# Swapping antibody residues against ribosomal protein bS16

The target, bacterial small ribosomal subunit protein bS16: MPVRIRLRRMGRKKKPFYRIVVVDSRNPRDGKYIESLGHYNPLTEPAEVRIDEEKAFSWLQRGAVPSETALSLLKKVGVLKKWHEKQKRAALIKALSTDENIGTAESTKESAAQPGVSEEEQEQQVD

The starting antibody Fv, numbered sequentially along its heavy (H:) and light (L:) chains: VH: QVQLQQPGAELVKPGASVKLSCKASGYTFTNHFMHWVKQRPGHGLEWIGEIYPKDGDTNYNEKIQKKATLTADKSSSTAFMQLSSLTSEDSAVYYCARGDSFEVIDVWGAGTTVTVSS VL: DILLTQSPAILSVSPGERVSFSCRASQSIFDNLHWYQQRTNGSPRLLIKYASESASGIPSRFSGSGSGTDFTLSINSVESEDIANYYCQQTEDETLTFGSGTKLEIK

This is the structural model for those sequences.
Amino acid sequence: MPVRIRLRRMGRKKKPFYRIVVVDSRNPRDGKYIESLGHYNPLTEPAEVRIDEEKAFSWLQRGAVPSETALSLLKKVGVLKKWHEKQKRAALIKALSTDENIGTAESTKESAAQPGVSEEEQEQQVD
Amino acid sequence: QVQLQQPGAELVKPGASVKLSCKASGYTFTNHFMHWVKQRPGHGLEWIGEIYPKDGDTNYNEKIQKKATLTADKSSSTAFMQLSSLTSEDSAVYYCARGDSFEVIDVWGAGTTVTVSS
Amino acid sequence: DILLTQSPAILSVSPGERVSFSCRASQSIFDNLHWYQQRTNGSPRLLIKYASESASGIPSRFSGSGSGTDFTLSINSVESEDIANYYCQQTEDETLTFGSGTKLEIK
Repeated sequence: MPVRIRLRRMGRKKKPFYRIVVVDSRNPRDGKYIESLGHYNPLTEPAEVRIDEEKAFSWLQRGAVPSETALSLLKKVGVLKKWHEKQKRAALIKALSTDENIGTAESTKESAAQPGVSEEEQEQQVD
Repeated sequence: QVQLQQPGAELVKPGASVKLSCKASGYTFTNHFMHWVKQRPGHGLEWIGEIYPKDGDTNYNEKIQKKATLTADKSSSTAFMQLSSLTSEDSAVYYCARGDSFEVIDVWGAGTTVTVSS
Repeated sequence: DILLTQSPAILSVSPGERVSFSCRASQSIFDNLHWYQQRTNGSPRLLIKYASESASGIPSRFSGSGSGTDFTLSINSVESEDIANYYCQQTEDETLTFGSGTKLEIK
């Protein structure tokens, strides 16, 4: 199932806040969501953003694709940078294991998977 | 540390009005809704309404007879609830409670016990 | 308004037992369901927010689950200090509502 990270608008008519949520991309905009990753309130001073990093990493690893706004928030709080560094290290470690090969010939590839961040696969298909 | 200070008790005669105070400290008063909740003896919790102190905007529980008027004073970080035309049905504990930035009520005052008695 | 139905009205258990509190909403509220504890003569205390997120400083024996219309608060090993009334409350609607409460007693 295509899985995305989107903002869900909450709050009062003139006092919105947002849930940062993981959804099946085929669901209606205000419909059911799989899980909340955090919250964003643009009206406080300063604006408040809270993102559960472990949940975000888990869903990014599973290929969830953030919307443009969700990506901006992940970047703002440093989650995206940490995610990219984590992927770089995993790829390097895998490359070194395969190359040096000390009885680990059966290396499982836990890596190869593309990160789901910044994918253009967008909303997918339609009927 | 977030605190909401309420007076402990108010004794009021039927037909009168009372103004309950809730002094907030330890956070930015204007960034959070303040809620008011009624609890009659032996009963559950009943939401009265909320105010956003930054602009004074209010929402009230429309399913109950409106007895409350909510106001806030930004300079003293104090929320107020005026209850009018009191009857014995209004004898209750009244809590003020803060909404966090994501509208979850996370801090409660100790409550003010209002007794309406002849 | 969204009606929250809590059942049963009273739960009576022995220390160390697991207990579960039920809250059912009259319509889907997604995960906009929060749990409060109120001890005798005390103010309500936030336990769980958004169905399953523990509030700051809450013992790990408390957990929450559910979404949509059916929600559960659980205490995996009841302690004597857990004697209290427990309320669910929703924030999906602009008119906030509480459930009627479930009283926890220790046998």

All structures and effects on binding here were computed, not measured, with each verdict reflecting a prediction model's assessment of the interface.

## Mutant 1: H:p.Gly99Gln/L:p.Asp31Asn

H:Gly99, in CDR-H3, had no steady contact. L:Asp31, in CDR-L1, formed a salt bridge with Arg19 and a hydrogen bond with Tyr33 (unprefixed residues are the target's).

The modelled interface improved, making this the reference. H:Gln99 only grazed Arg12, and L:Asn31 Tyr33. However, H:Glu103 switched from Arg12 to Arg19 and His39, perhaps compensating for the lost aspartate.

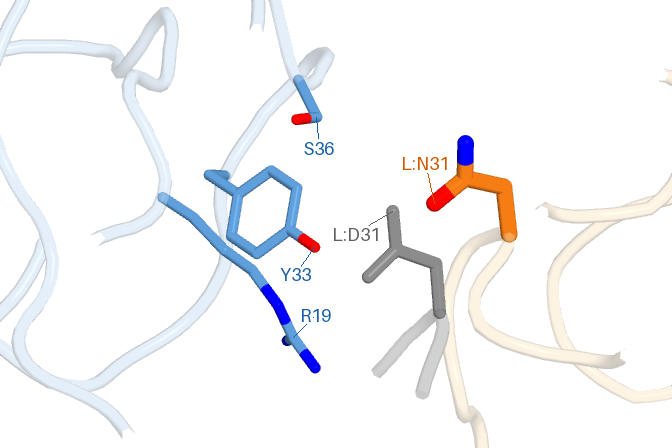
L:p.Asp31Asn beside Arg19 and Tyr33, with the old side chain gray, the new orange and target residues blue. Here and below, any dashes link polar atoms that lie close in one sampled model; the text goes by what most predictions agree on, which may be fewer bonds.

## Mutant 2: H:p.Tyr52His/H:p.Glu103Gln/L:p.Phe30Leu/L:p.Tyr50Phe

H:Tyr52 (CDR-H2) lay against Lys15, H:Glu103 (CDR-H3) engaged Phe17, Arg19 and His39, L:Phe30 (CDR-L1) touched Lys32 and Tyr33, and L:Tyr50 (CDR-L2) hydrogen-bonded to His39.

The modelled interface deteriorated sharply. The pose shifted, H:His52 and L:Leu30 disengaged, H:Gln103 kept only Phe17, and L:Phe50 moved to Arg19. The losses probably added up.

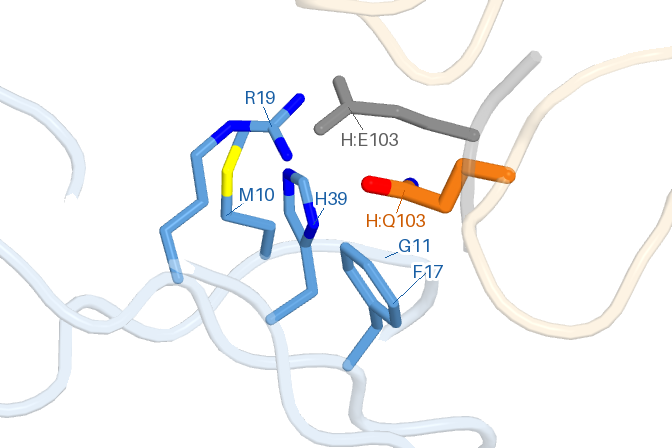
H:p.Glu103Gln near Phe17, Arg19 and His39.

## Mutant 3: H:p.Asp55Glu/H:p.Phe102Arg/H:p.Glu103Pro/L:p.Asn32Ser

H:Asp55 (CDR-H2) paired with Lys15, while H:Phe102 (CDR-H3) covered Phe17, His39, Tyr40, Asn41, Glu48 and Arg50. H:Glu103 and L:Asn32 (CDR-L1) both held Arg19.

A severe deterioration followed, leaving no reliably modelled pose. Arginine near Arg50 or proline's backbone restraint could have contributed.

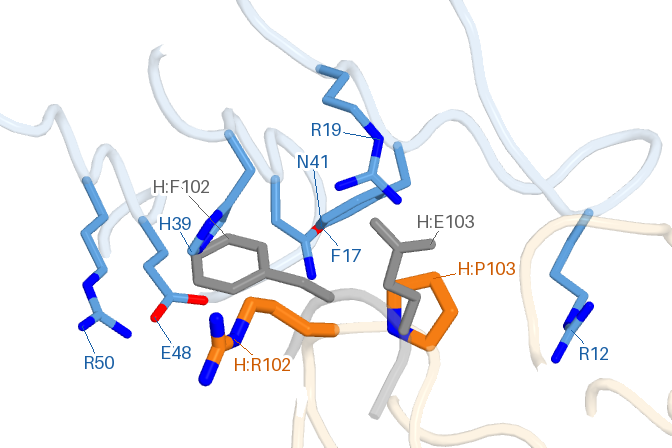
H:p.Phe102Arg/H:p.Glu103Pro with Phe17, Arg19, His39 and Arg50.

## Mutant 4: H:p.Phe102Ile/L:p.Phe30Ile

One phenylalanine covered that broad patch around His39; the other rested on Lys32 and Tyr33.

The modelled interface deteriorated. H:Ile102 retained just Phe17 and His39, L:Ile30 just Tyr33, and neighbouring hydrogen bonds disappeared. Reduced packing may have mattered in this setting, though neither swap was isolated.

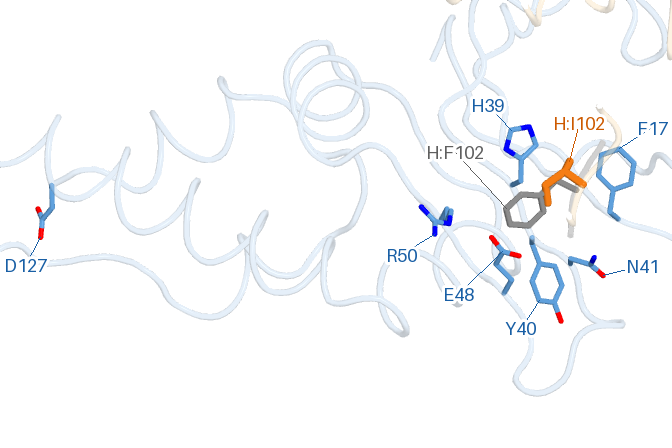
H:p.Phe102Ile against Phe17, His39 and Tyr40.

## Mutant 5: H:p.Glu50Tyr/H:p.Glu103Asp/L:p.Glu53Lys/L:p.Thr91Ala

H:Glu50 (CDR-H2), H:Glu103 and L:Glu53 (CDR-L2) paired with Arg12, Arg19 and Arg50, respectively. L:Thr91 (CDR-L3) made a backbone hydrogen bond to Arg19.

Here the modelled interface deteriorated greatly. H:Asp103 kept its salt bridge, but H:Tyr50 offered Arg12 only a hydrogen bond, and L:Lys53 and L:Ala91 made no lasting contact. Losing negative charge opposite arginines was a plausible cause.

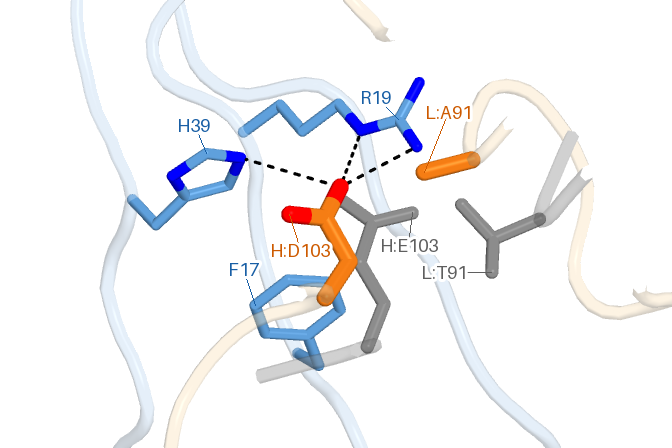
H:p.Glu103Asp/L:p.Thr91Ala near Phe17, Arg19 and His39.

## Mutant 6: L:p.Asn32Asp

L:Asn32 hydrogen-bonded to both Arg19 and Tyr33.

With this swap alone, the modelled interface deteriorated. L:Asp32 gained a salt bridge to Arg19, but L:Thr91 and L:Glu92 lost that arginine, and H:Glu103 lost His39. With acids already around Arg19, another may simply have competed.

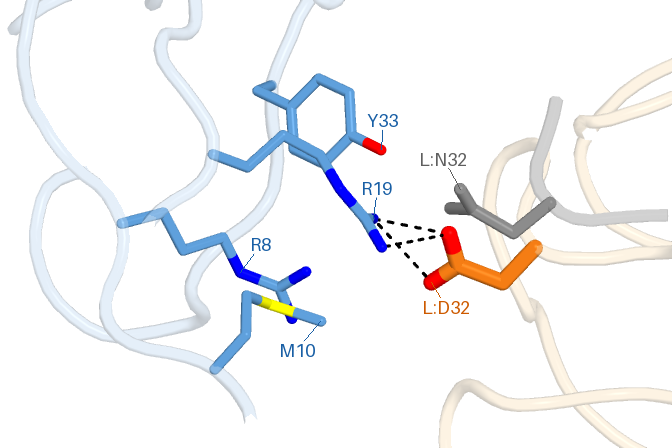
L:p.Asn32Asp among Arg8, Arg19 and Tyr33.

## Mutant 7: H:p.Glu103Gly/L:p.Phe30Ile/L:p.Asn31Asp/L:p.Asn32Asp

H:Glu103 and L:Asn32 shared Arg19, while L:Phe30 touched Lys32 and Tyr33, and L:Asn31 brushed Tyr33.

The modelled interface improved, and this became the reference. L:Ile30 settled against Arg8, Gly31 and Tyr33. The restored L:Asp31 bridged Arg8 and Arg19 and hydrogen-bonded to Tyr33, L:Asp32 paired with Arg8, and L:Glu53 reached Arg19. H:Gly103 merely skimmed Phe17. Removing its acid may have let the light-chain acids spread across both arginines, which would explain why L:Asp32 fared differently here.

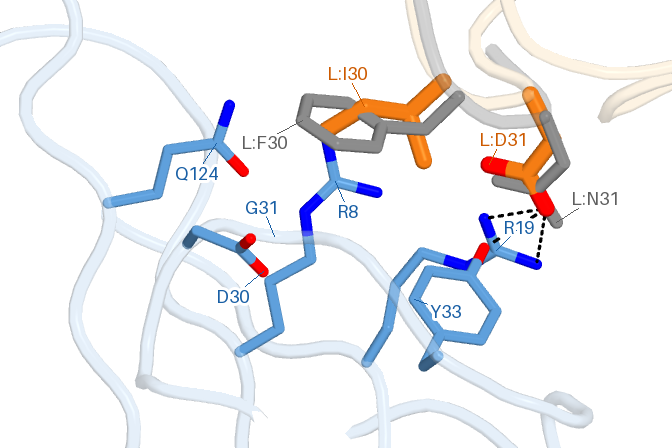
L:p.Phe30Ile/L:p.Asn31Asp, superimposed near Arg8, Arg19, Gly31 and Tyr33.

## Mutant 8: H:p.His32Tyr/H:p.Gln99Gly/L:p.Ile30Tyr/L:p.Asp32Asn

H:His32 (CDR-H1) and H:Gln99 had no steady partners. L:Ile30 and L:Asp32 both met Arg8.

The modelled interface deteriorated badly, and no dependable pose emerged. Adding bulk and removing charge beside Arg8 might have been responsible, but the heavy-chain swaps could not be excluded.

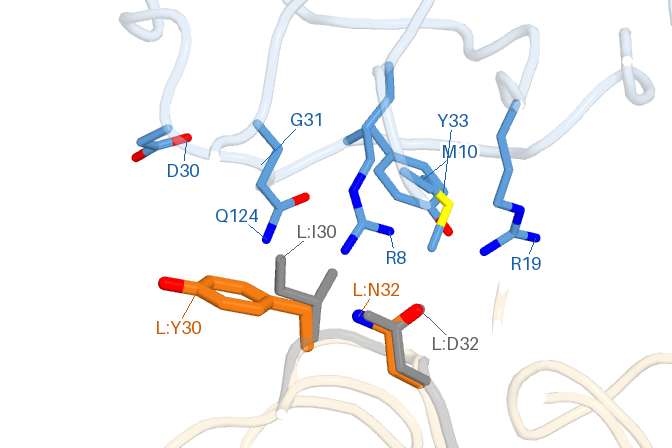
L:p.Ile30Tyr/L:p.Asp32Asn, superimposed near Arg8, Arg19 and Tyr33.

## Mutant 9: H:p.Asn31Asp/H:p.Tyr52Phe/L:p.Tyr50Gln/L:p.Glu53Lys

H:Asn31 (CDR-H1) touched Thr44 and hydrogen-bonded to Glu45's backbone. H:Tyr52 leaned on Lys15, L:Tyr50 on Arg19, and L:Glu53 paired with Arg19.

The result was a large deterioration of the modelled interface. Packing survived, but H:Asp31 lost the backbone bond and L:Lys53 only grazed Ser36. Reversing the charge beside Arg19 was a likely contributor.

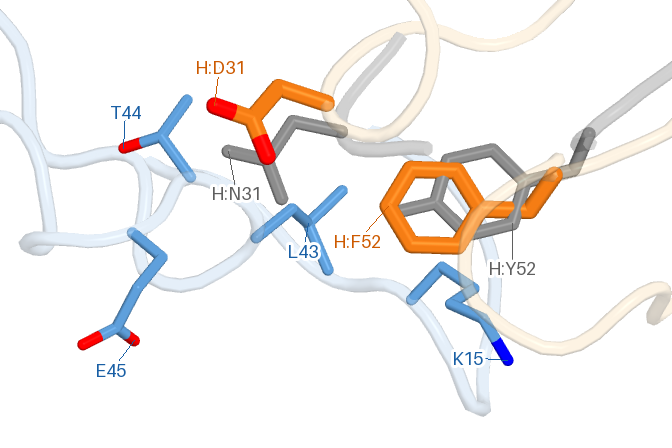
H:p.Asn31Asp/H:p.Tyr52Phe near Lys15, Thr44 and Glu45.

## Mutant 10: L:p.Glu92Pro

L:Glu92, in CDR-L3, formed a salt bridge with Arg8.

The modelled interface improved, giving a new reference. L:Pro92 hardly touched Gly11 and Arg12, but L:Asp93 gained a backbone hydrogen bond to Arg12 as L:Glu94 loosened its contact there. Proline may have shaped the loop favorably, while two aspartates still served Arg8.

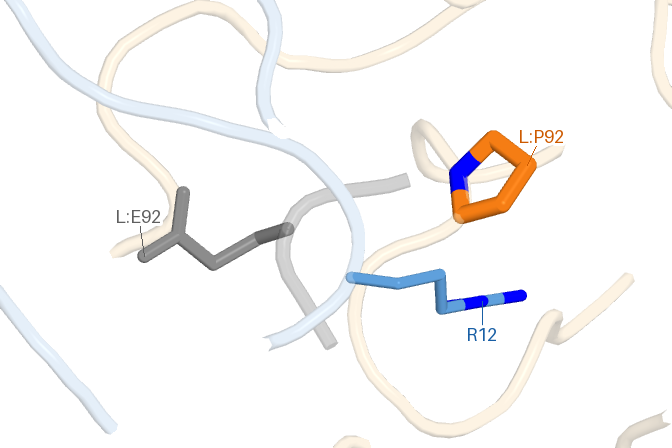
L:p.Glu92Pro, superimposed beside Arg12.

## Mutant 11: H:p.Phe102Ile/H:p.Val104Thr

H:Phe102 now covered His39, Tyr40, Asn41 and Glu48; its CDR-H3 neighbour H:Val104 had no steady contact.

The modelled interface was essentially unchanged, so the reference stayed. H:Ile102 kept only His39, and H:Thr104 found no partner. The ring's extra reach seemed dispensable here.

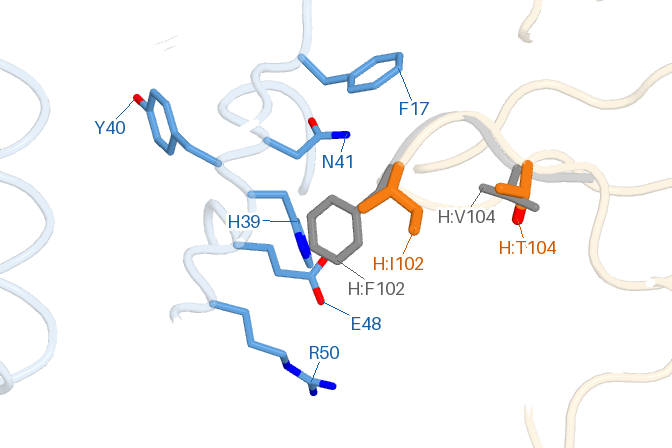
H:p.Phe102Ile/H:p.Val104Thr near His39, Tyr40, Asn41 and Glu48.

## Mutant 12: H:p.Glu50Arg/H:p.Lys54Ala/H:p.Phe102Leu/L:p.Asp31Glu

H:Glu50 paired with Arg12, H:Lys54 (CDR-H2) brushed Leu43 and Glu45, H:Phe102 covered the His39 patch, and L:Asp31 held Arg8, Arg19 and Tyr33.

The modelled interface deteriorated drastically, with no trustworthy pose. Repulsion between H:Arg50 and Arg12 was one suspect among several.

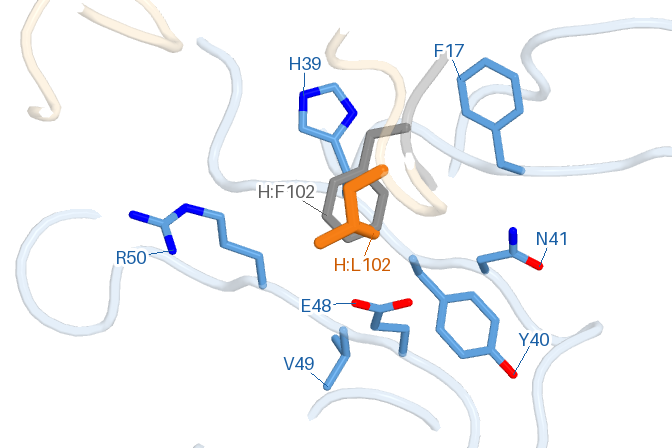
H:p.Phe102Leu with His39, Tyr40, Asn41 and Glu48.

## Mutant 13: H:p.Phe102Ile

The ring spanning His39, Tyr40, Asn41 and Glu48 was now swapped alone.

The modelled interface held steady, and the swap was not kept. Isoleucine again touched only His39, suggesting that a smaller hydrophobic group sufficed in this background.

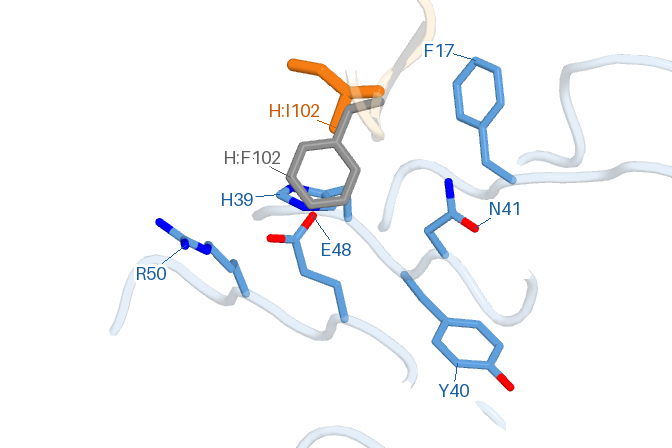
H:p.Phe102Ile facing His39, Tyr40, Asn41 and Glu48.

## Mutant 14: H:p.Phe33Trp/H:p.Lys54Phe/H:p.Ser101Tyr/L:p.Glu94Tyr

H:Phe33 (CDR-H1) lay against Arg12 and Lys15, and H:Ser101 (CDR-H3) hydrogen-bonded to Asn41 and Glu48. H:Lys54 skimmed Leu43 and Glu45, and L:Glu94 (CDR-L3) Arg12.

The modelled interface deteriorated. H:Trp33 kept both partners, H:Phe54 had none, and L:Tyr94 gained a backbone bond to Arg12. H:Tyr101 added packing but lost the Glu48 hydrogen bond, while H:Asn31 released Glue45's backbone. Bulk apparently did not compensate.

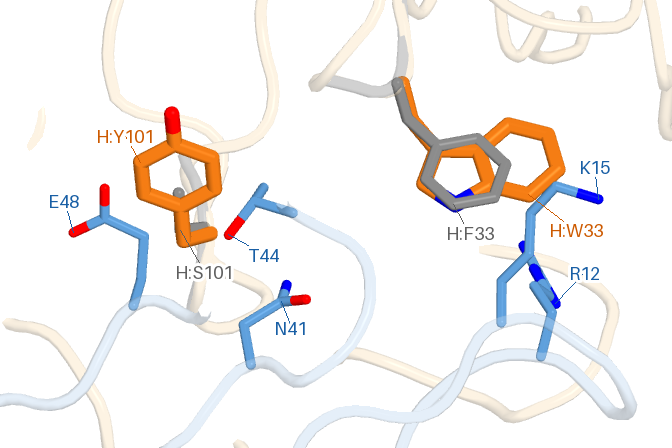
H:p.Ser101Tyr/H:p.Phe33Trp near Arg12, Lys15, Asn41 and Glu48.

## Mutant 15: H:p.Asp57Asn/L:p.Tyr50Gln

H:Asp57 (CDR-H2) formed a salt bridge with Lys15, and L:Tyr50 rested on Arg19 and His39.

A steep deterioration of the modelled interface followed. H:Asn57 scarcely reached Lys15, although L:Gln50 kept Arg19 and hydrogen-bonded to His39. The lost charge, the lost ring or both could explain it.

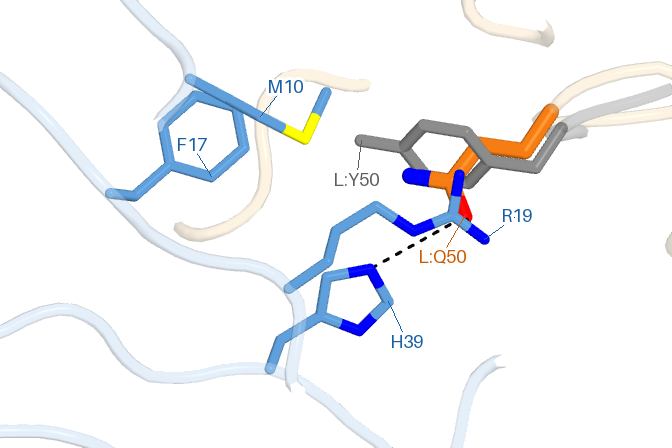
L:p.Tyr50Gln beside Arg19 and His39.

## Mutant 16: H:p.Asn31Ile

H:Asn31 touched Thr44 and bonded to Glu45's backbone.

Little changed in the modelled interface's quality, and the reference stood. H:Ile31 kept Thr44 without the hydrogen bond, H:Asn59 reached Arg12, and L:Ile30 left Arg8. That bond was apparently replaceable.

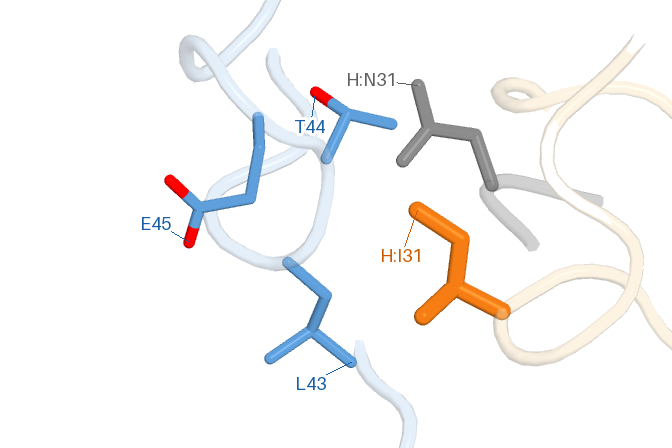
H:p.Asn31Ile near Leu43, Thr44 and Glu45.

## Mutant 17: H:p.Tyr52Asn

H:Tyr52 lay along Lys15.

The modelled interface deteriorated strongly. H:Asn52 only brushed the lysine, H:Phe33 and L:Asp93 lost Arg12, and H:Ser101 packed less against Asn41. The large ring probably supported Lys15's hydrocarbon stem and steadied neighbouring contacts.

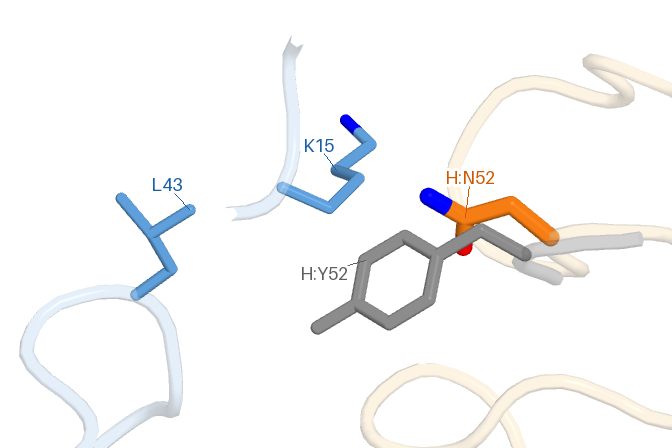
H:p.Tyr52Asn beside Lys15 and Leu43.

## What bS16 wants from a binder

Mutant 10 was the best overall, carrying H:p.Gly99Gln/H:p.Glu103Gly/L:p.Phe30Ile/L:p.Asn32Asp/L:p.Glu92Pro. Its modelled interface was far better than the starting one, though only moderately confident.

Its sequence: VH: QVQLQQPGAELVKPGASVKLSCKASGYTFTNHFMHWVKQRPGHGLEWIGEIYPKDGDTNYNEKIQKKATLTADKSSSTAFMQLSSLTSEDSAVYYCARQDSFGVIDVWGAGTTVTVSS VL: DILLTQSPAILSVSPGERVSFSCRASQSIIDDLHWYQQRTNGSPRLLIKYASESASGIPSRFSGSGSGTDFTLSINSVESEDIANYYCQQTPDETLTFGSGTKLEIK

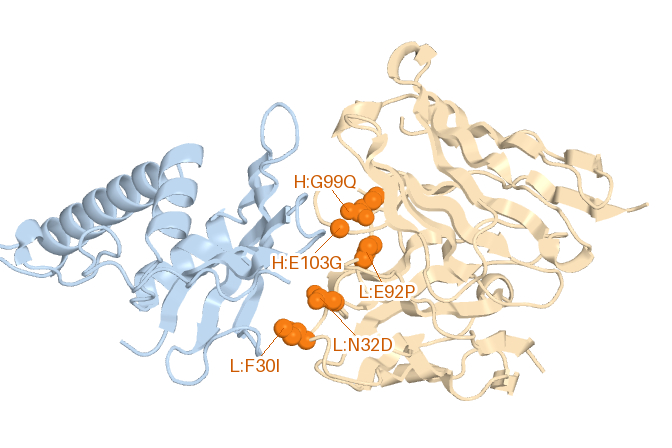
The final complex, with the target pale blue, the binder pale orange and side chains differing from the start as orange spheres.

The predictions favored well-placed acids against this basic surface: H:Glu50 at Arg12, H:Asp55 and H:Asp57 at Lys15, and L:Asp31, L:Asp32 and L:Glu53 around Arg8 and Arg19. Most of that evidence came from combined swaps. Among single swaps, they favored keeping tyrosine at H:52 and introducing proline at L:92.

Around those positions, the preferred design placed rings at H:33 and L:50, isoleucine at L:30 against Tyr33, and a small hydrogen-bonding serine at H:101. H:102 accepted phenylalanine or isoleucine against His39, and H:31 asparagine or isoleucine against Thr44.

The predictions argued against positive charges facing the target's arginines, crowding more acids onto Arg19, and shrinking the ring that supported Lys15.